# Fitting a minibinder to a Corynebacterium glutaredoxin-like protein

The surface covered by this binder lay on a glutaredoxin-like domain-containing protein from Corynebacterium. It combined the start of a helix, loops with backbone groups open to hydrogen bonding, and a tryptophan followed in the chain by several acidic residues.

Target sequence: MGHLVELMVRATCGSCARVGAQIEPIVAASGSRLVRRDVDADPELAAEYGDRVPVVVIDGEEFACWEVDDEDLAAALADD

Starting minibinder, 93 residues: DEGLTGEQREEKEERERRFRERYEIARRLLATFREIKREAPNISLEGLLEEQIRRLPDIISPEAAARMRALAERNASNLNDVMWVLAKVLAQQ

Folding the sequences together gives this model.
Amino acid sequence: MGHLVELMVRATCGSCARVGAQIEPIVAASGSRLVRRDVDADPELAAEYGDRVPVVVIDGEEFACWEVDDEDLAAALADD
Amino acid sequence: DEGLTGEQREEKEERERRFRERYEIARRLLATFREIKREAPNISLEGLLEEQIRRLPDIISPEAAARMRALAERNASNLNDVMWVLAKVLAQQ
């Protein structure tokens, strides 16, 4: 079964774009869904994540912030 | 670990070790970032980079610091980019 991967981002965040591009093929290859969440559009997201984007959240649980290791992500998405 | 070959188990254990190392690095970067922002809320991008390097000599070697400075110059336009640079360079150690 596929996972839901949420990437917490800000529109003016170059590293958010870089991490998004990095993880997109990995998420797709696992059959998971990638959704980007603009933290500035949601005060709760801004409070939780706004100082430390990009943040990767898998099925509601934070996986990593700032930098993501490809192999770690692929392994996490391989688990049910 | 049943059902895994010895090679597969070693690979899994190595991935888990790297994950824990990255998690600890991120935790320290975050704690230090919060301290810096509290003390200097309007800190510049270069200021944040240099202060993180100064406060974390046990995990940021002089060679890593040089790579961080070079990468930040080309890639950082906000504080989040600086933190990404720090994490990325440390992950490569």

Binder helix 1 laid F19 against target F63 and D72, paired R22 with target D69, and set L29 and L30 on target W66. Binder helix 4 met the same tryptophan through M83 and A87, while its N80, D81 and W84 reached the region around target V53, S15 and R18.

All structures and outcomes here were computed, and none was measured in an experiment. Each variant was built on the best design so far, called the incumbent, and compared with it. Every change refers to a binder position.

## 1. Variant D81F

Owing to D81F, the complex was predicted to weaken greatly. In helix 4, D81 had hydrogen-bonded to the backbone of target G14 and S15 and to the S15 side chain, and had formed a salt bridge with target R18. Phenylalanine can make none of these bonds, which probably explains why no reliable binding arrangement emerged. The starting design remained the incumbent.

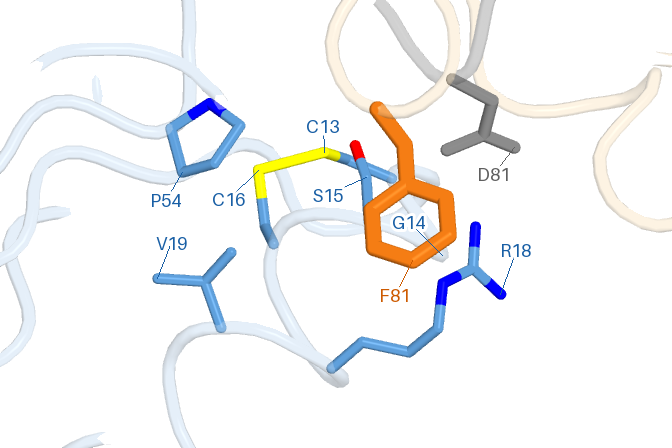
D81F overlaid on the incumbent's pose near target G14, S15 and R18, with the old side chain gray, the new one orange and target residues blue. Each close-up shows one of several predicted models, with close polar atoms joined by dashes; the discussion ignores those that don't recur across predictions.

## 2. Variant D81R

Predicted affinity after D81R was sharply reduced, and the binder could not be placed with confidence. The start of a helix, as at target G14 and S15, exposes backbone NH groups that suit a carboxylate. Arginine presumably forfeited that match and brought a positive charge toward target R18. D81 was kept.

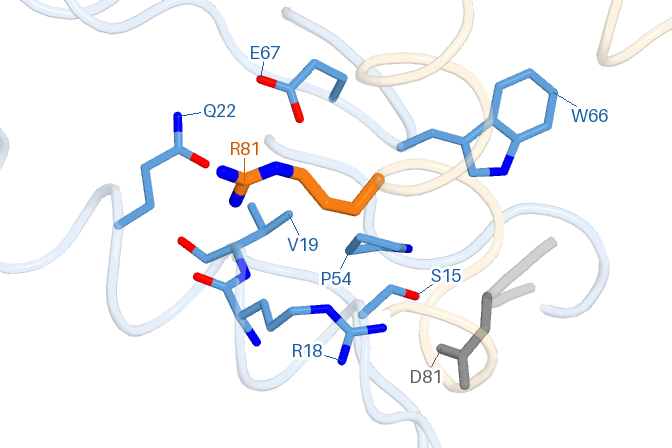
D81R overlaid on the incumbent's pose, with target S15, R18 and V19.

## 3. Variant N80Y

In the prediction, N80Y seemed to hurt binding. N80, in helix 4, had hydrogen-bonded to the backbone of target D51 and V53 and rested against V53. Tyrosine bonded instead to target R10 and the G50 backbone, and lay against R10, C13, D51 and V53. Meanwhile binder D81 lost its bond to target G14, and binder K88 left target E67. The ring's new contacts apparently did not repay the loss of a small amide fitted to the loop backbone, and the change was dropped.

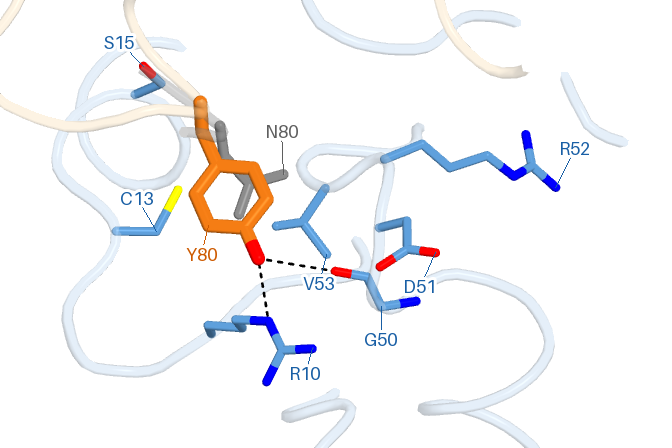
N80Y among target R10, C13, G50, D51 and V53.

## 4. Variant D81Y

If D81Y were made, binding would be expected to suffer severely. The variant had no dependable position on the target. Tyrosine can hydrogen-bond, but its neutral hydroxyl on a long ring was probably a poor substitute for a compact anion beside target S15 and R18. Like phenylalanine and arginine, it added bulk and removed the negative charge. The incumbent stood.

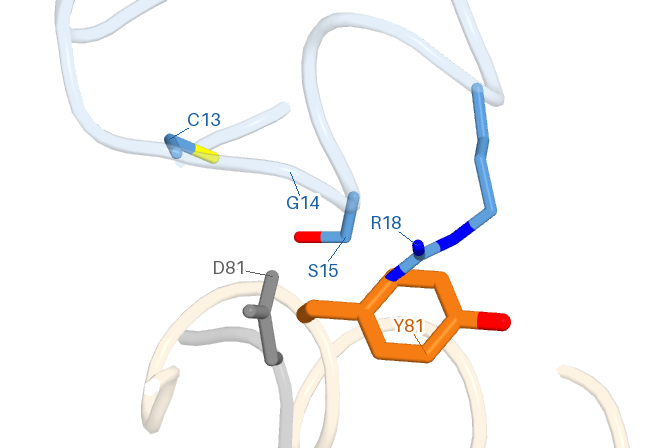
D81Y overlaid on the incumbent's pose, with target C13, G14, S15 and R18.

## 5. Variant A87Y

Bearing A87Y, the binder was predicted to bind far less strongly. The methyl group of A87, in helix 4, had sat against target W66, whereas the tyrosine variant gave no credible complex. An alanine already touching its partner often leaves little spare room, so crowding was the likely cause. Alanine stayed.

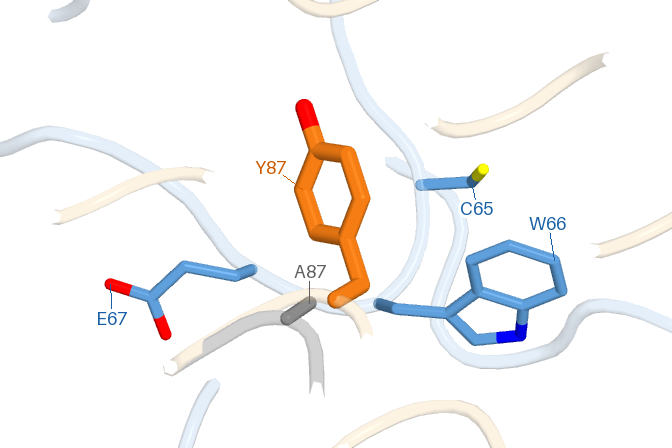
A87Y beside target C65, W66 and E67.

## 6. Variant N75Y

With N75Y, the modelled complex weakened greatly. N75, in helix 3, had leaned on target R18 and hydrogen-bonded to it through the binder backbone. Tyrosine could in principle keep a backbone bond, so its size may have been the difficulty, although the variant's placement was too uncertain to show this. The change was discarded.

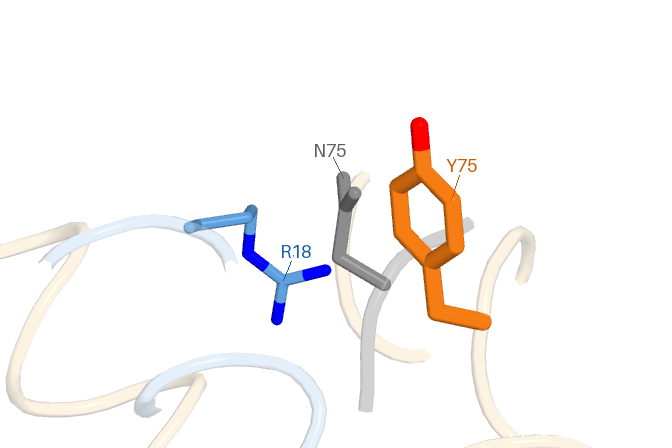
N75Y overlaid on the incumbent's pose beside target R18.

## 7. Variant L29K

Computed affinity after L29K fell steeply. L29, in helix 1, had been among the nonpolar side chains around target W66, and with lysine there the binder found no convincing fit. A charged amine is costly to withdraw from water and probably suited this greasy neighborhood poorly. Leucine was retained.

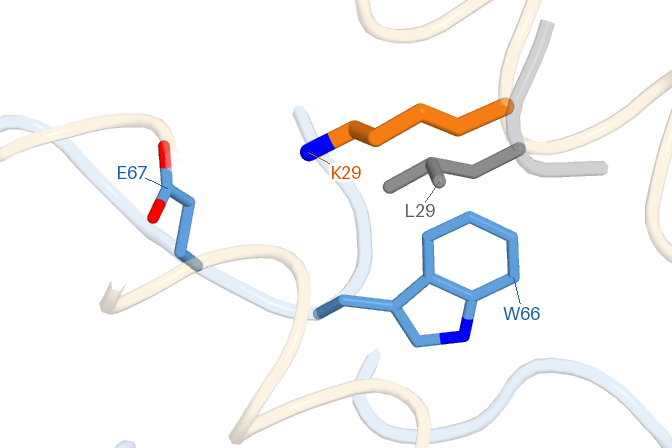
L29K near target W66 and E67.

## 8. Variant Y23Q

Y23Q appeared to help predicted binding. Y23, in helix 1, had made no consistent contact with the target, and glutamine only grazed target F63. The larger differences lay elsewhere. Binder F33 moved from target D51 to W66, and binder N80 gained a contact with target R52 and a hydrogen bond to W66. Binder L29 lost touch with target W66, and binder D81 lost its bond to target G14.

Removing the ring may have let the binder settle differently, but the contacts at position 23 did not themselves explain the gain. The Y23Q variant became the incumbent.

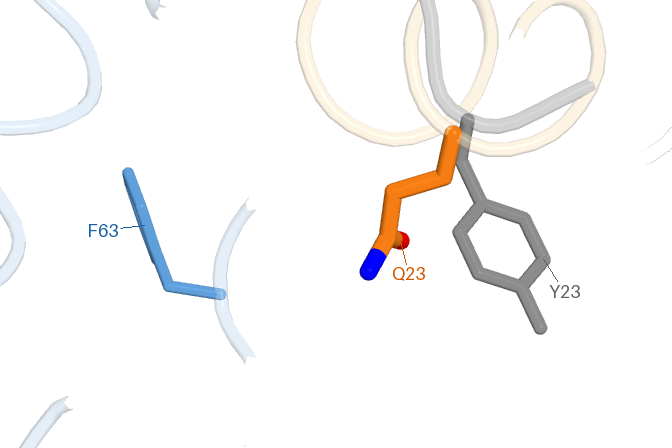
Y23Q beside target F63.

## 9. Variant N78W

Were N78W introduced, binding would be expected to be badly compromised. N78, in the loop before helix 4, had lightly brushed target T12, C13 and G14. The tryptophan variant yielded no trustworthy arrangement, perhaps because this turn could not accommodate so large a ring. The incumbent kept N78.

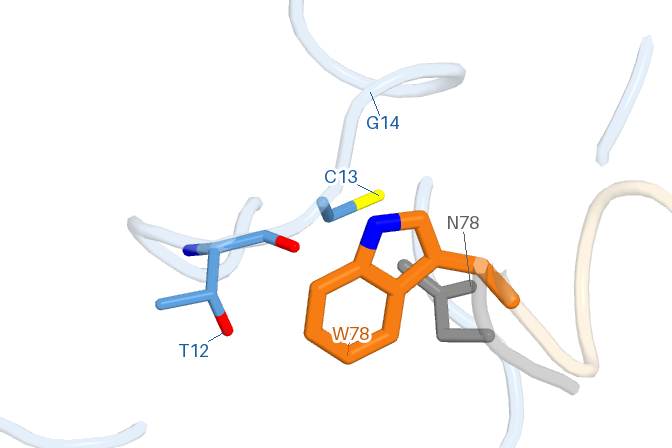
N78W next to target T12, C13 and G14.

## 10. Variant K37E

Carrying K37E, the binder was predicted to hold the target much less strongly. K37, in helix 1, had only just reached target D51, but glutamate put a negative charge near that aspartate, making repulsion a plausible cause. Binder F33 also shifted from target W66 back to D51, and binder N80 lost its contacts with target R52 and W66. Charges act over a distance, so even a faint contact can matter. Lysine stayed.

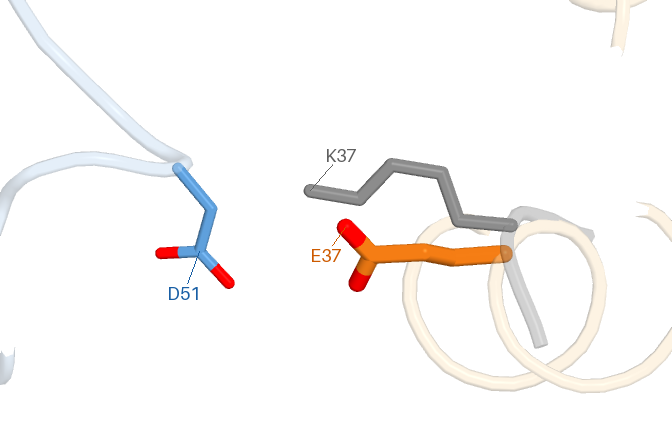
K37E near target D51.

## 11. Variant A91S

With A91S, the modelled complex stayed about as stable as before. A91, late in helix 4, had rested on target E67. Serine hydrogen-bonded to that glutamate, while binder A87 lost contact with it. An exposed hydrogen bond largely replaces bonds to water, which may be why it brought no clear benefit. The change was not carried forward.

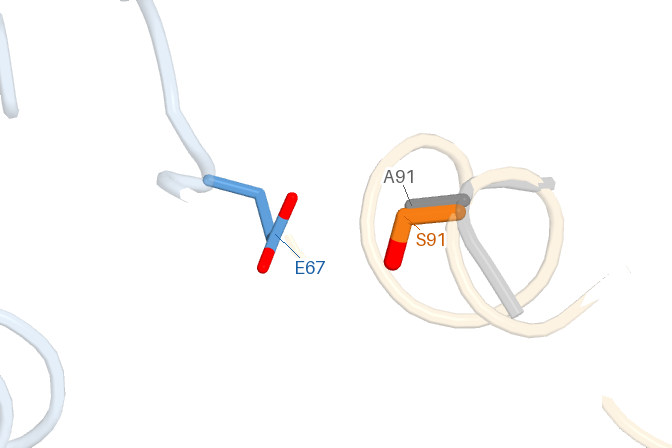
A91S beside target E67.

## 12. Variant L30W

Expected affinity after L30W was greatly reduced. L30, in helix 1, had nestled against target R52 and W66, and its replacement left the binding geometry unresolved. Both side chains are hydrophobic, so the size and shape of the rigid indole were the more likely problem. The incumbent was unchanged.

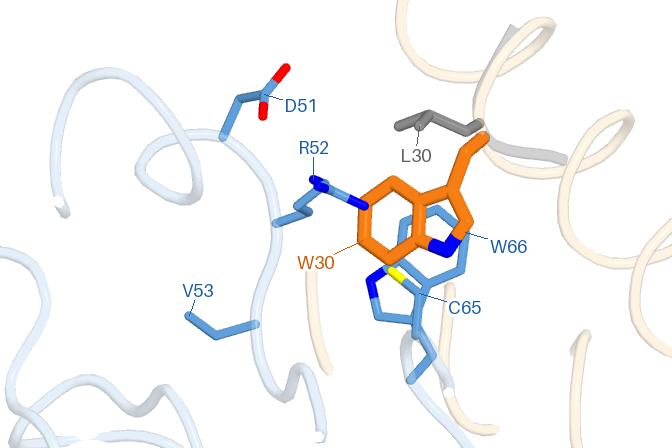
L30W overlaid on the incumbent's pose, with target D51, R52, V53 and W66.

## 13. Variant A26K

By computation, A26K seemed to help binding. A26, in helix 1, had scarcely reached target W66. Lysine extended along target C65, W66 and E67, hydrogen-bonded to the backbone of C65 and E67, and formed a salt bridge with E67. It probably suited the site because its hydrocarbon stem could cover the surface while its amine met carbonyl oxygens and a carboxylate.

Elsewhere, binder R15 gained contacts with target E71 and D72, and binder L29 returned to target W66. Binder F33 left target W66, and binder N80 parted from target R52 and W66. This variant, carrying both Y23Q and A26K, became the incumbent.

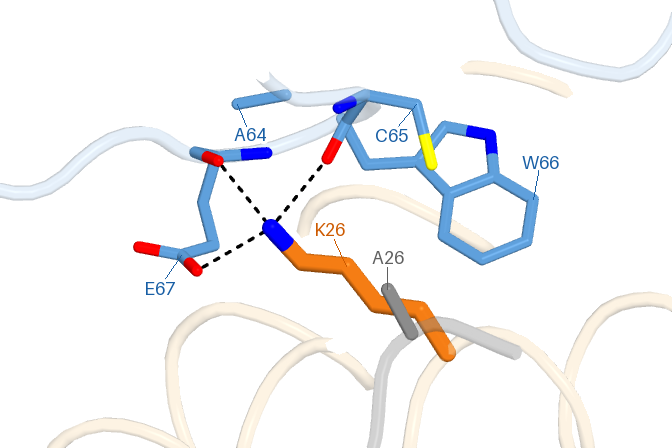
A26K alongside target A64, C65, W66 and E67.

## 14. Variant N75H

If N75H were made, predicted binding would be essentially untouched. Histidine preserved the backbone hydrogen bond and the packing against target R18, though not a further hydrogen bond that asparagine made to it in the incumbent. Set beside the earlier tyrosine variant, this suggested room for a small polar ring but not a larger one. N75 was retained.

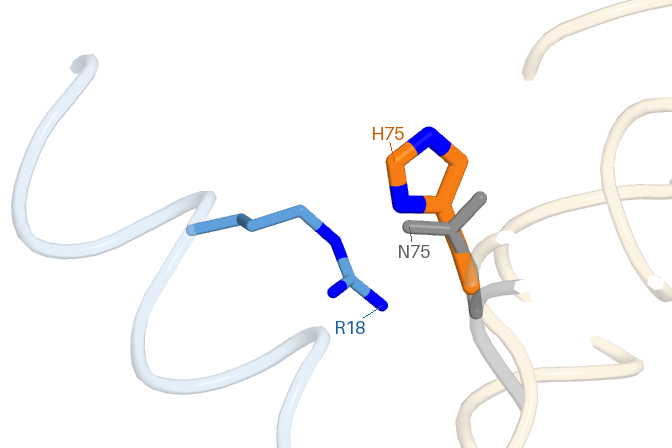
N75H beside target R18.

## 15. Variant W84K

Bearing W84K, the binder was computed to bind far more weakly. W84, in helix 4, had spanned target S15, R18 and E67, whereas lysine touched and hydrogen-bonded to S15 alone. Binder K26 lost its bond to target C65 and its contact with W66, and binder R15 left target D72. New contacts from binder N80 to target D51 and R52 did not compensate. The broad indole probably supported the interface in a way that a thin, flexible chain could not, and it was kept.

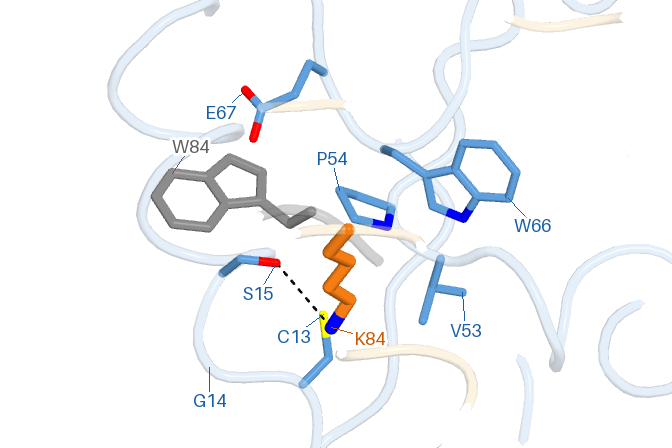
W84K with target S15, W66 and E67.

## 16. Variant A87K

Owing to A87K, the predicted complex weakened greatly. A87, in helix 4, had fitted against target W66 and E67, and the lysine variant could not be positioned reliably. Lysine might have paired with the glutamate, but its result and that of tyrosine both pointed to a lack of space. The incumbent stood.

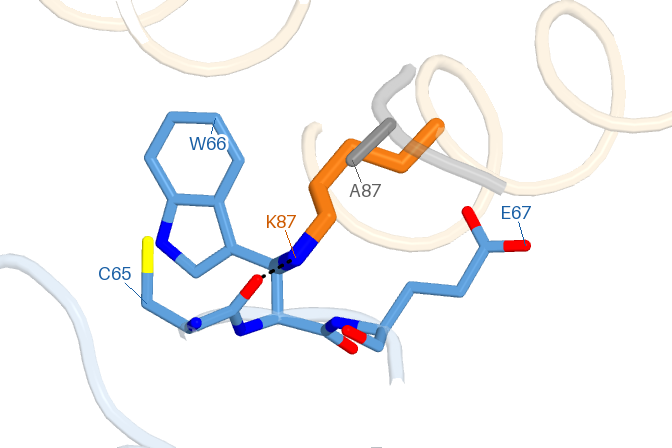
A87K beside target C65, W66 and E67.

## The final design

The best design carried Y23Q and A26K. It was predicted to bind far better than the starting design, with a confidently modelled interface.

Final sequence: DEGLTGEQREEKEERERRFRERQEIKRRLLATFREIKREAPNISLEGLLEEQIRRLPDIISPEAAARMRALAERNASNLNDVMWVLAKVLAQQ

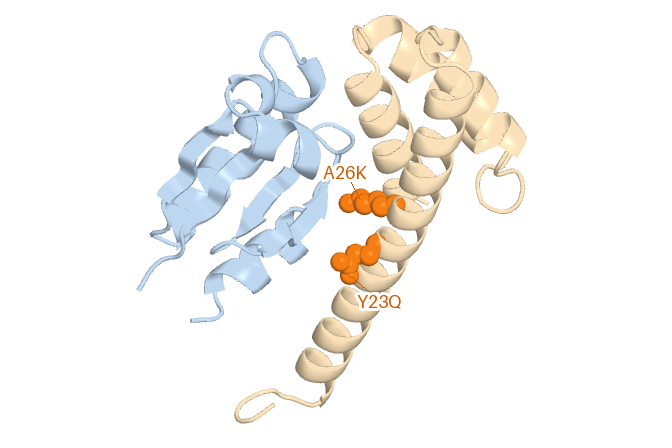
The whole final complex, with the target pale blue, the binder pale orange and the side chains changed by Y23Q and A26K as orange spheres.

## What the target wants from a binder

The predictions favored a close nonpolar fit around target W66, supplied by binder L29, L30, M83 and A87, with the broad ring of W84 reaching across to target S15 and R18. They disfavored added bulk at binder positions 30 and 87, and lysine at 29 or 84.

At the start of the target helix and the nearby loops, they favored compact polar residues on the binder: aspartate at 81, asparagine at 78 and 80, and asparagine or histidine at 75. Large aromatic replacements fared worse at all four positions, as did arginine at 81.

Along helix 1, they preferred glutamine to tyrosine at 23 and favored positive charges facing the target's acids. Binder K26 paired with target E67, and binder K37 with target D51, where charge reversal was costly. Binder R15, F19, R22, F33 and R34 also lined the final interface but, like M83, were never varied. Overall, the predictions favored a long side chain where it could reach a complementary partner, and little extra bulk where the surfaces already met.